The starting design is a nanobody modelled against the delta subunit of a methyl-viologen-reducing hydrogenase from Bacillota.

Target: MNNQNSFEPKLVVFCCENSGLLAAEQAGKMQLCYPDRVDLIKLPCAGKIDVIYFLKALEKGADGAILLACHQENCRFLKGNSRAGQRVVQVKKMLKEIGIEEERVGIYYIAGNMGHEFVEIVRGMYDKLREMGPNPGKVIK

Starting design: QVQLVESGGGLVQPGRSLRLSCAASGYEIENYFMAWYRQAPGKQRELVASINPFGRADYADSVKGRFTISRDNGKNTVYLQMNSLKPEDTAVYYCNVLDSDYWGQGTQVTVSS

In silico complex, binder last:
Amino acid sequence: MNNQNSFEPKLVVFCCENSGLLAAEQAGKMQLCYPDRVDLIKLPCAGKIDVIYFLKALEKGADGAILLACHQENCRFLKGNSRAGQRVVQVKKMLKEIGIEEERVGIYYIAGNMGHEFVEIVRGMYDKLREMGPNPGKVIK
Amino acid sequence: QVQLVESGGGLVQPGRSLRLSCAASGYEIENYFMAWYRQAPGKQRELVASINPFGRADYADSVKGRFTISRDNGKNTVYLQMNSLKPEDTAVYYCNVLDSDYWGQGTQVTVSS
Repeated sequence: MNNQNSFEPKLVVFCCENSGLLAAEQAGKMQLCYPDRVDLIKLPCAGKIDVIYFLKALEKGADGAILLACHQENCRFLKGNSRAGQRVVQVKKMLKEIGIEEERVGIYYIAGNMGHEFVEIVRGMYDKLREMGPNPGKVIK
Repeated sequence: QVQLVESGGGLVQPGRSLRLSCAASGYEIENYFMAWYRQAPGKQRELVASINPFGRADYADSVKGRFTISRDNGKNTVYLQMNSLKPEDTAVYYCNVLDSDYWGQGTQVTVSS
């Protein structure tokens, strides 16, 4: 008996051009596999992330959305990351207020040469979303 | 300011155990890959273990089955449990954000009769 109701999440990954995107390119060159329901969106840097980007991704049907940010920036990698991190905290608070699991969004830090680590983040987040189930926010309108 | 402070090293006999701690300040480790490296006298620094934000760990072949890396995000601390220590485990152990320039001062582990 084949149950077609098994859930496969949709994950949006915002990638900093100089870290997460390069790591994704390395994963591709290494022919590493990760789930195909993952949408990569380029950003010039993590500091350009906006709370609205996460909310729009979830509204458009994503089950989760994460930001892959640099940790080797000249600004001690913490300043740009701190602002981006604070914006993710803001999104989590907004999701909680409307009854959506805050764990559906997150931020993770990698360098551009970290192709294996890119796949580990994507798979780890995909598995977490599969356990959580579908994004209830798809019906918030 | 970013700081990584290792502790828990010491002199121990072969076969014994130690638990190293790495307390981080100035940033939150929760969303980073964290790692332990070691450097024996006259040798290059080598990766011992790493742990990803979801708790998945990887180990050098020389320590698999004996060492366990873990993290406590609430305490902003990474641990290395080292069991069945051997003389070849003698080194200065360093905590590090994986593939970054941020290093602690290190903690000495000496395994000797």

Residues are numbered sequentially along each chain, not by an antibody scheme. The nanobody's CDR1 lies along the target strand I107 to I110, with a backbone hydrogen bond from binder N31 to target Y109. Binder F33 and F54 rest against the helix running through target E117, E120 and I121, while CDR3 reaches the target's loop at N113 and M114. Every structure here is computed, and every gain, loss or tie is an estimate rather than a measurement. Each design is compared with the parent sequence, the best one so far.

Binder Y32 touches target H71, F77 and Y109, and binder F54, in CDR2, covers target Y108, I121, G124 and M125. What do Y32W and F54I do together?

Result: The design scores far below the parent sequence. No reliable pose emerges, so contacts cannot show which mutation is responsible.

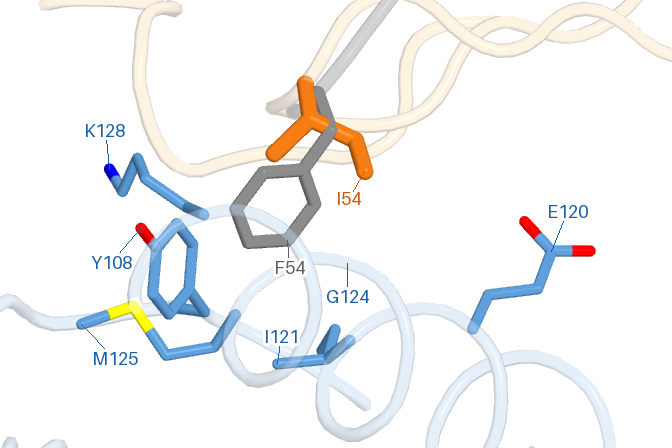
F54I overlaid on the parent's pose near target Y108, I121 and M125, with the old side chain gray, the new one orange and target residues blue. Throughout, dashed lines are the polar contacts of just the one model drawn; a bond that most other predictions lack is treated as absent in the text.

Binder Y102, in CDR3, has no consistent contact with the target. Does Y102N matter?

Result: It is predicted to strengthen binding and joins the parent sequence. N102 only grazes target E73, which hardly explains the gain.

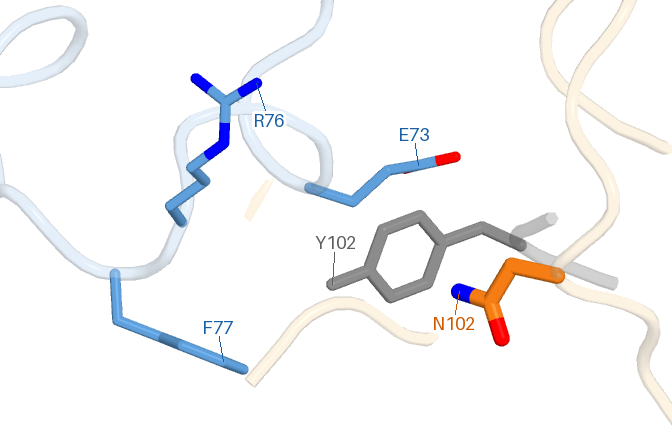
Y102N beside target E73, R76 and F77.

Binder F33 sits against target I110, M114, E117, E120 and I121, and F54 now also reaches target K128. How does F33L with F54P fare?

Result: A large predicted loss, with no dependable pose. Removing both rings probably strips away much of the hydrophobic contact, and proline may also strain CDR2.

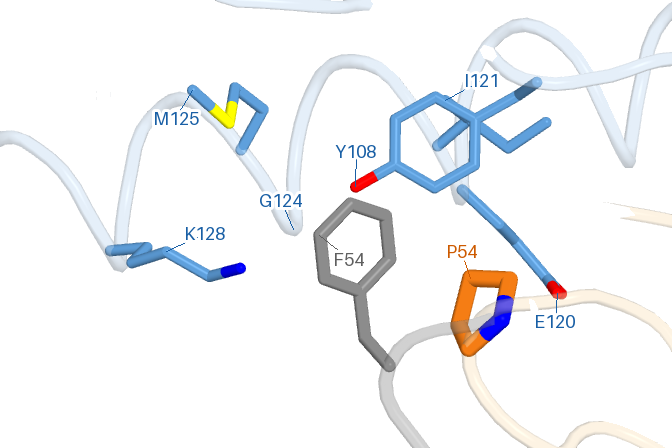
F54P near target Y108, I121, G124 and M125.

Binder Y32 touches target H71 and Y109 and hydrogen-bonds to the backbone of Q72. Binder L98, in CDR3, lies on target M114 and E117. What follows from Y32A and L98A?

Result: The pair is predicted to weaken binding. A32 just brushes target Y109, A98 just brushes target H71 and M114, and binder F33 loses target I110. Two methyl groups probably leave too much space unfilled.

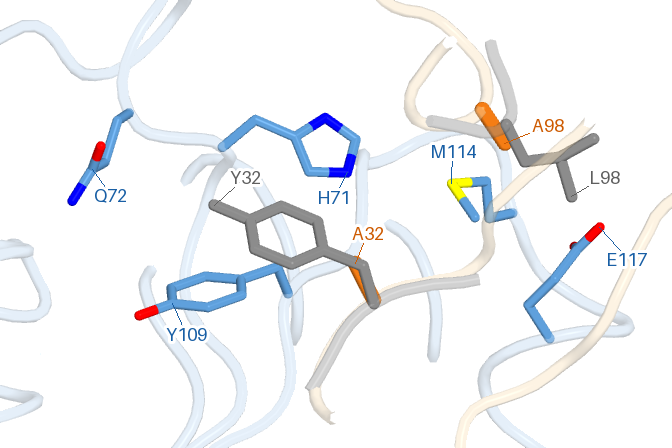
Y32A and L98A with target H71, Y109, M114 and E117.

What if Y32N replaces the ring on target H71 and Y109, while F33L replaces the one between target I110 and the helix?

Result: This design falls far below the parent sequence. N32 hydrogen-bonds to target H71 and still touches Y109, but L33 keeps only target M114 and E117. Binder N52 also loses its hydrogen bond to target E120. New contacts elsewhere apparently cannot offset the thinner packing.

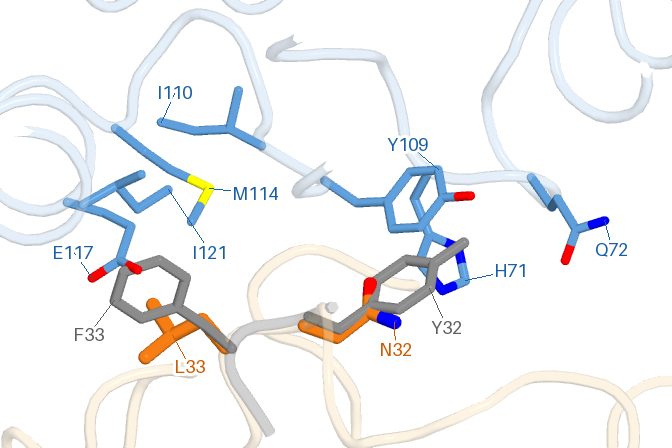
F33L and Y32N with target H71, Y109, I110 and I121.

Binder S100, in CDR3, hydrogen-bonds to target E73. What is the effect of S100D?

Result: The score is essentially unchanged, and the parent sequence stays. D100 gives up the bond and lightly touches target H71, suggesting that this exchange costs little.

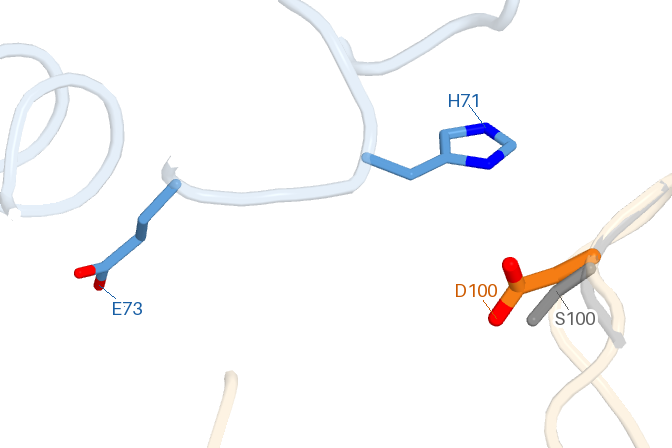
S100D near target H71 and E73.

Binder N31 lies on target I107 and Y109, and Y32 meets target H71, Q72 and Y109. How do N31V and Y32V compare?

Result: They score about level with the parent sequence, which is kept. V31 touches target Y108 and Y109 and preserves the backbone bond, which needs no particular side chain. V32 retains only target Y109, so a ring at 32 seems dispensable in this pairing.

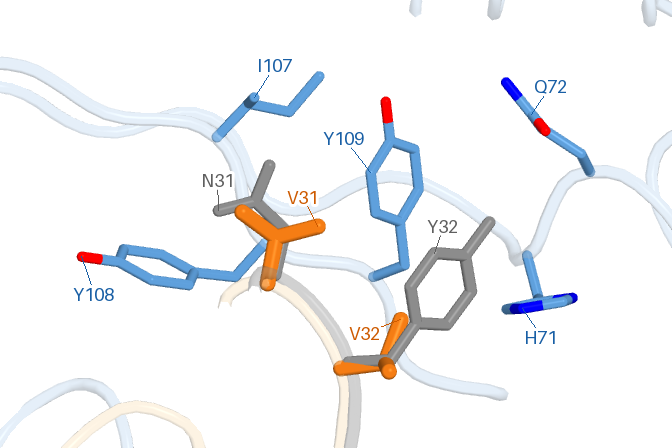
N31V and Y32V with target H71, Y108 and Y109.

N31E puts an acid beside target I107 and Y109, and L98K puts a base where leucine meets target M114 and E117. Where does this design land?

Result: Above the parent sequence, and both mutations carry forward. E31 keeps the old contacts, while K98 forms a salt bridge with target E117. Binder D99 gains target A111, and binder V97 loses target H71. The charge pair is a plausible cause, though it is not tested alone.

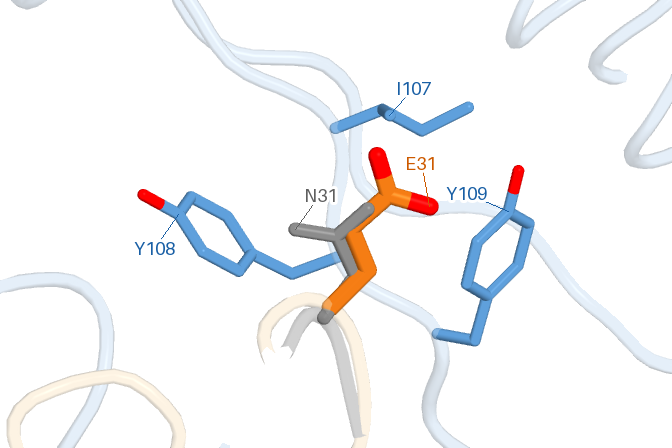
N31E along target I107, Y108 and Y109.

Binder D58, in CDR2, is close to the equally negative target E120, and binder D99 touches target A111. What comes of D58R with D99G?

Result: A predicted gain, and both enter the parent sequence. R58 forms a salt bridge with target E120, while binder R56 loses its own and F33 leaves target M114. The backbones of binder G99 and K98 hydrogen-bond to target N74 and H71, respectively. Relieved repulsion and a more flexible CDR3 may both contribute.

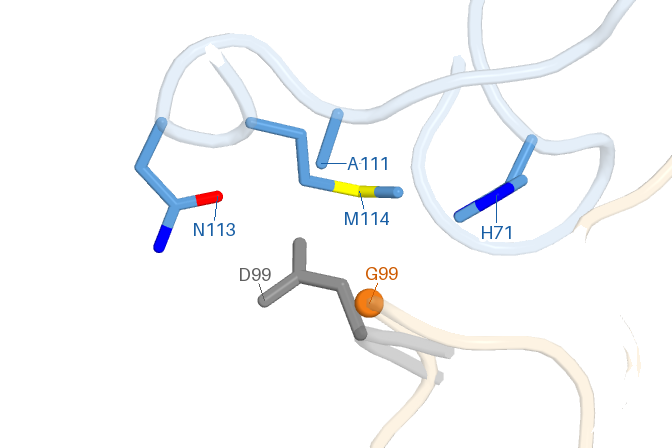
D99G near target H71, A111, N113 and M114.

Binder Y32 rests on target H71 and Y109, and G99 bonds through its backbone to target N74. What happens with Y32T and G99I?

Result: The design scores below the parent sequence. T32 barely reaches its old partners. I99 packs against target H71, A111 and M114, but both backbone bonds from binder 98 and 99 disappear, as does F33's contact with target I110. The added bulk may keep CDR3 from settling closely.

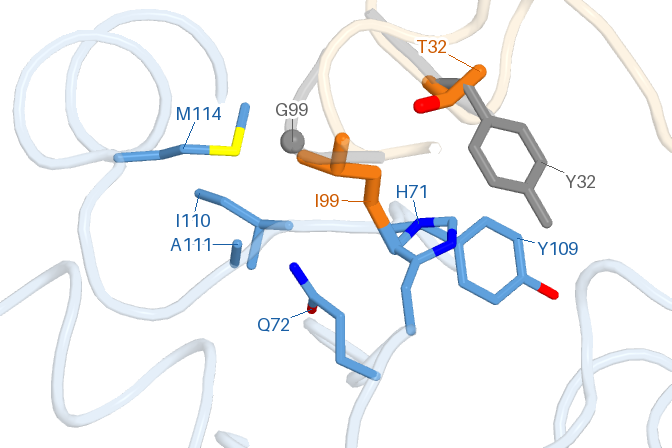
G99I and Y32T with target H71, Y109, A111 and M114.

Binder E31 adjoins target I107 and Y109, and F33 meets target I110, E117, E120 and I121. What do E31P and F33E bring?

Result: They are predicted to weaken binding greatly, and the pose shifts. P31 keeps the backbone bond, but E33 sits near target E117, acid beside acid. Binder N52 and R58 lose their bonds to target E120, and binder S100 loses its bond to target E73. Repulsion and lost packing are likely contributors.

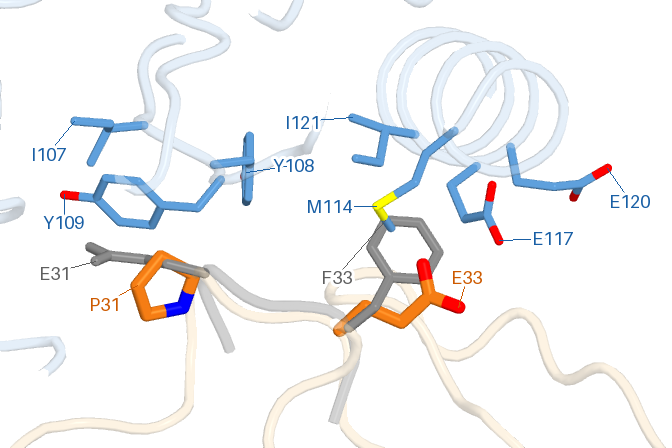
F33E and E31P with target Y109, E117, E120 and I121.

Y32A changes the contact with target H71 and Y109, and F54H changes the ring on target Y108, I121, G124, M125 and K128. How does this combination score?

Result: Far below the parent sequence. A32 hardly touches target Y109. H54 hydrogen-bonds to the backbone of target I121 and still meets G124 and M125, but loses Y108 and K128. A smaller, polar ring probably suits this largely nonpolar patch poorly.

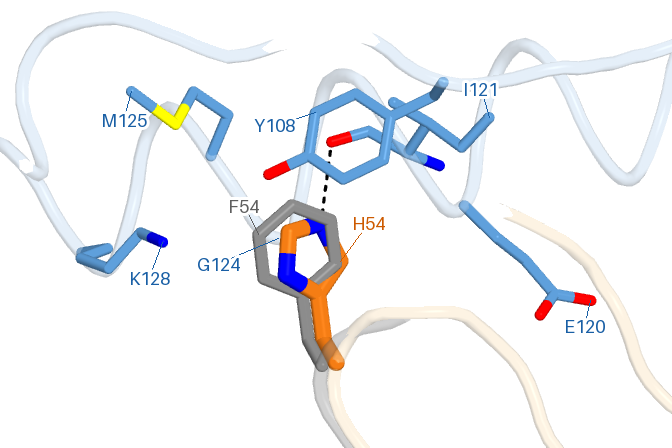
F54H among target Y108, I121, M125 and K128.

Binder E31 lies on target I107 and Y109, and binder P53, in CDR2, on target Y108. What is expected of E31Y with P53N?

Result: A large predicted loss. Both new residues keep the old partners, binder E28 and Y32 gain bonds to target Q72, and F33 loses target I110. These contacts explain little, though proline may have helped shape CDR2.

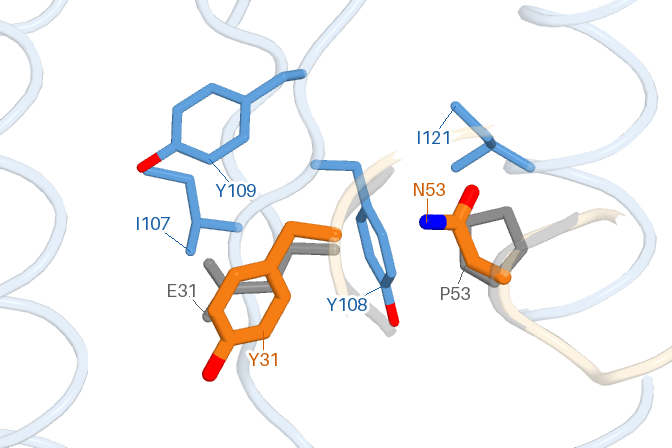
E31Y and P53N with target I107, Y108 and Y109.

F33Y adds one hydroxyl to the ring against target I110, E117, E120 and I121. What does it do?

Result: The mutation is predicted to weaken binding sharply. Y33 keeps much of the packing, adds target M114, and hydrogen-bonds to target E120 and the backbone of E117. Binder N52 loses its bond to target E120. The hydroxyl may compete with N52 and be costly to bury, so extra bonds need not help.

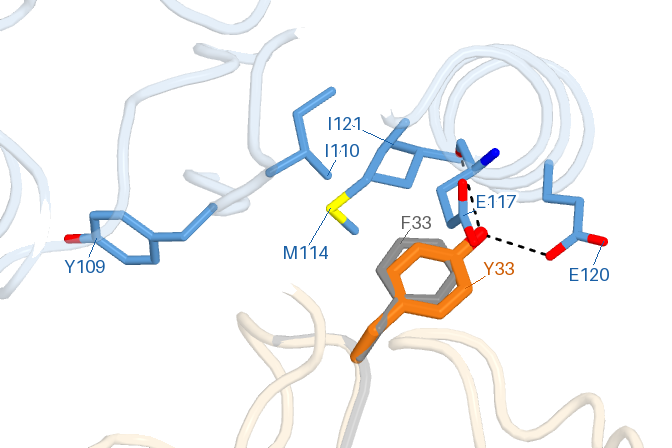
F33Y with target I110, E117, E120 and I121.

Binder E31 touches target I107 and Y109, and binder N52, in CDR2, hydrogen-bonds to target E120. How does E31N with N52S turn out?

Result: It scores below the parent sequence. N31 adds target Y108 and a bond to the backbone of I107, but S52 scarcely reaches target E120. Serine may be too short, although losing E31 could also count.

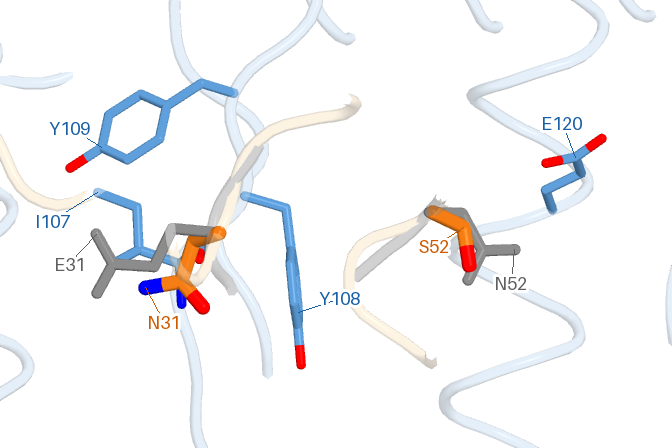
E31N and N52S with target I107, Y108, Y109 and E120.

Binder K98 pairs with target E117 and bonds through its backbone to target H71, while E31 lies on target I107 and Y109. What about E31Y with K98L?

Result: A predicted loss. Y31 touches target Y108 and Y109 and keeps the backbone bond. L98 packs against target M114 and E117 but makes neither of lysine's bonds. This fits a preference for positive charge at 98, though Y31 may share the cost.

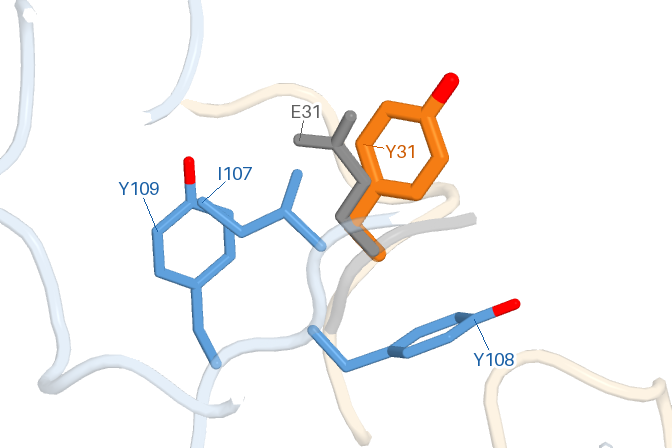
E31Y along target I107, Y108 and Y109.

The best design carries N31E, D58R, L98K, D99G and Y102N. It scores far above the start, and its interface is predicted with confidence.

Final design: QVQLVESGGGLVQPGRSLRLSCAASGYEIEEYFMAWYRQAPGKQRELVASINPFGRARYADSVKGRFTISRDNGKNTVYLQMNSLKPEDTAVYYCNVKGSDNWGQGTQVTVSS

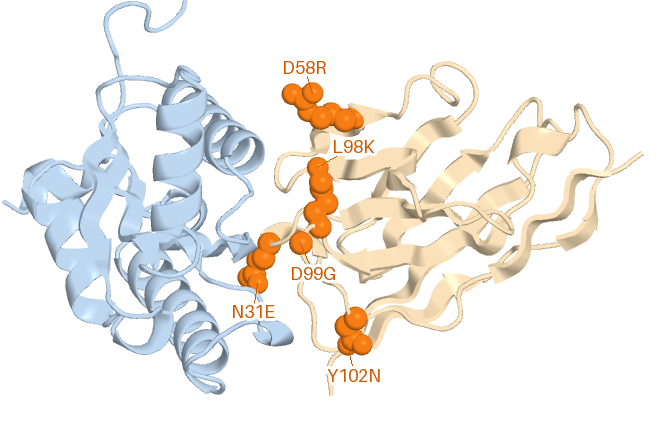
The final complex, with the target pale blue, the binder pale orange and side chains that differ from the start as orange spheres.

The predictions favor phenylalanine at binder 33, against target I110 and I121, and at 54, over target Y108 and the helix. Every design replacing either scores far lower, though only F33Y is tested alone. Around this core they favor partners for the target's acids: lysine at 98 for E117, and arginine at 58 and asparagine at 52 for E120.

The favored design also has glutamate at 31, whose backbone bonds to target Y109, along with proline at 53, glycine at 99 and asparagine at 102. Position 32 keeps tyrosine but tolerates valine alongside V31. The predictions argue against acids near target E117 and E120, against smaller or more polar residues at 33 and 54, and, less firmly, against bulk at 99.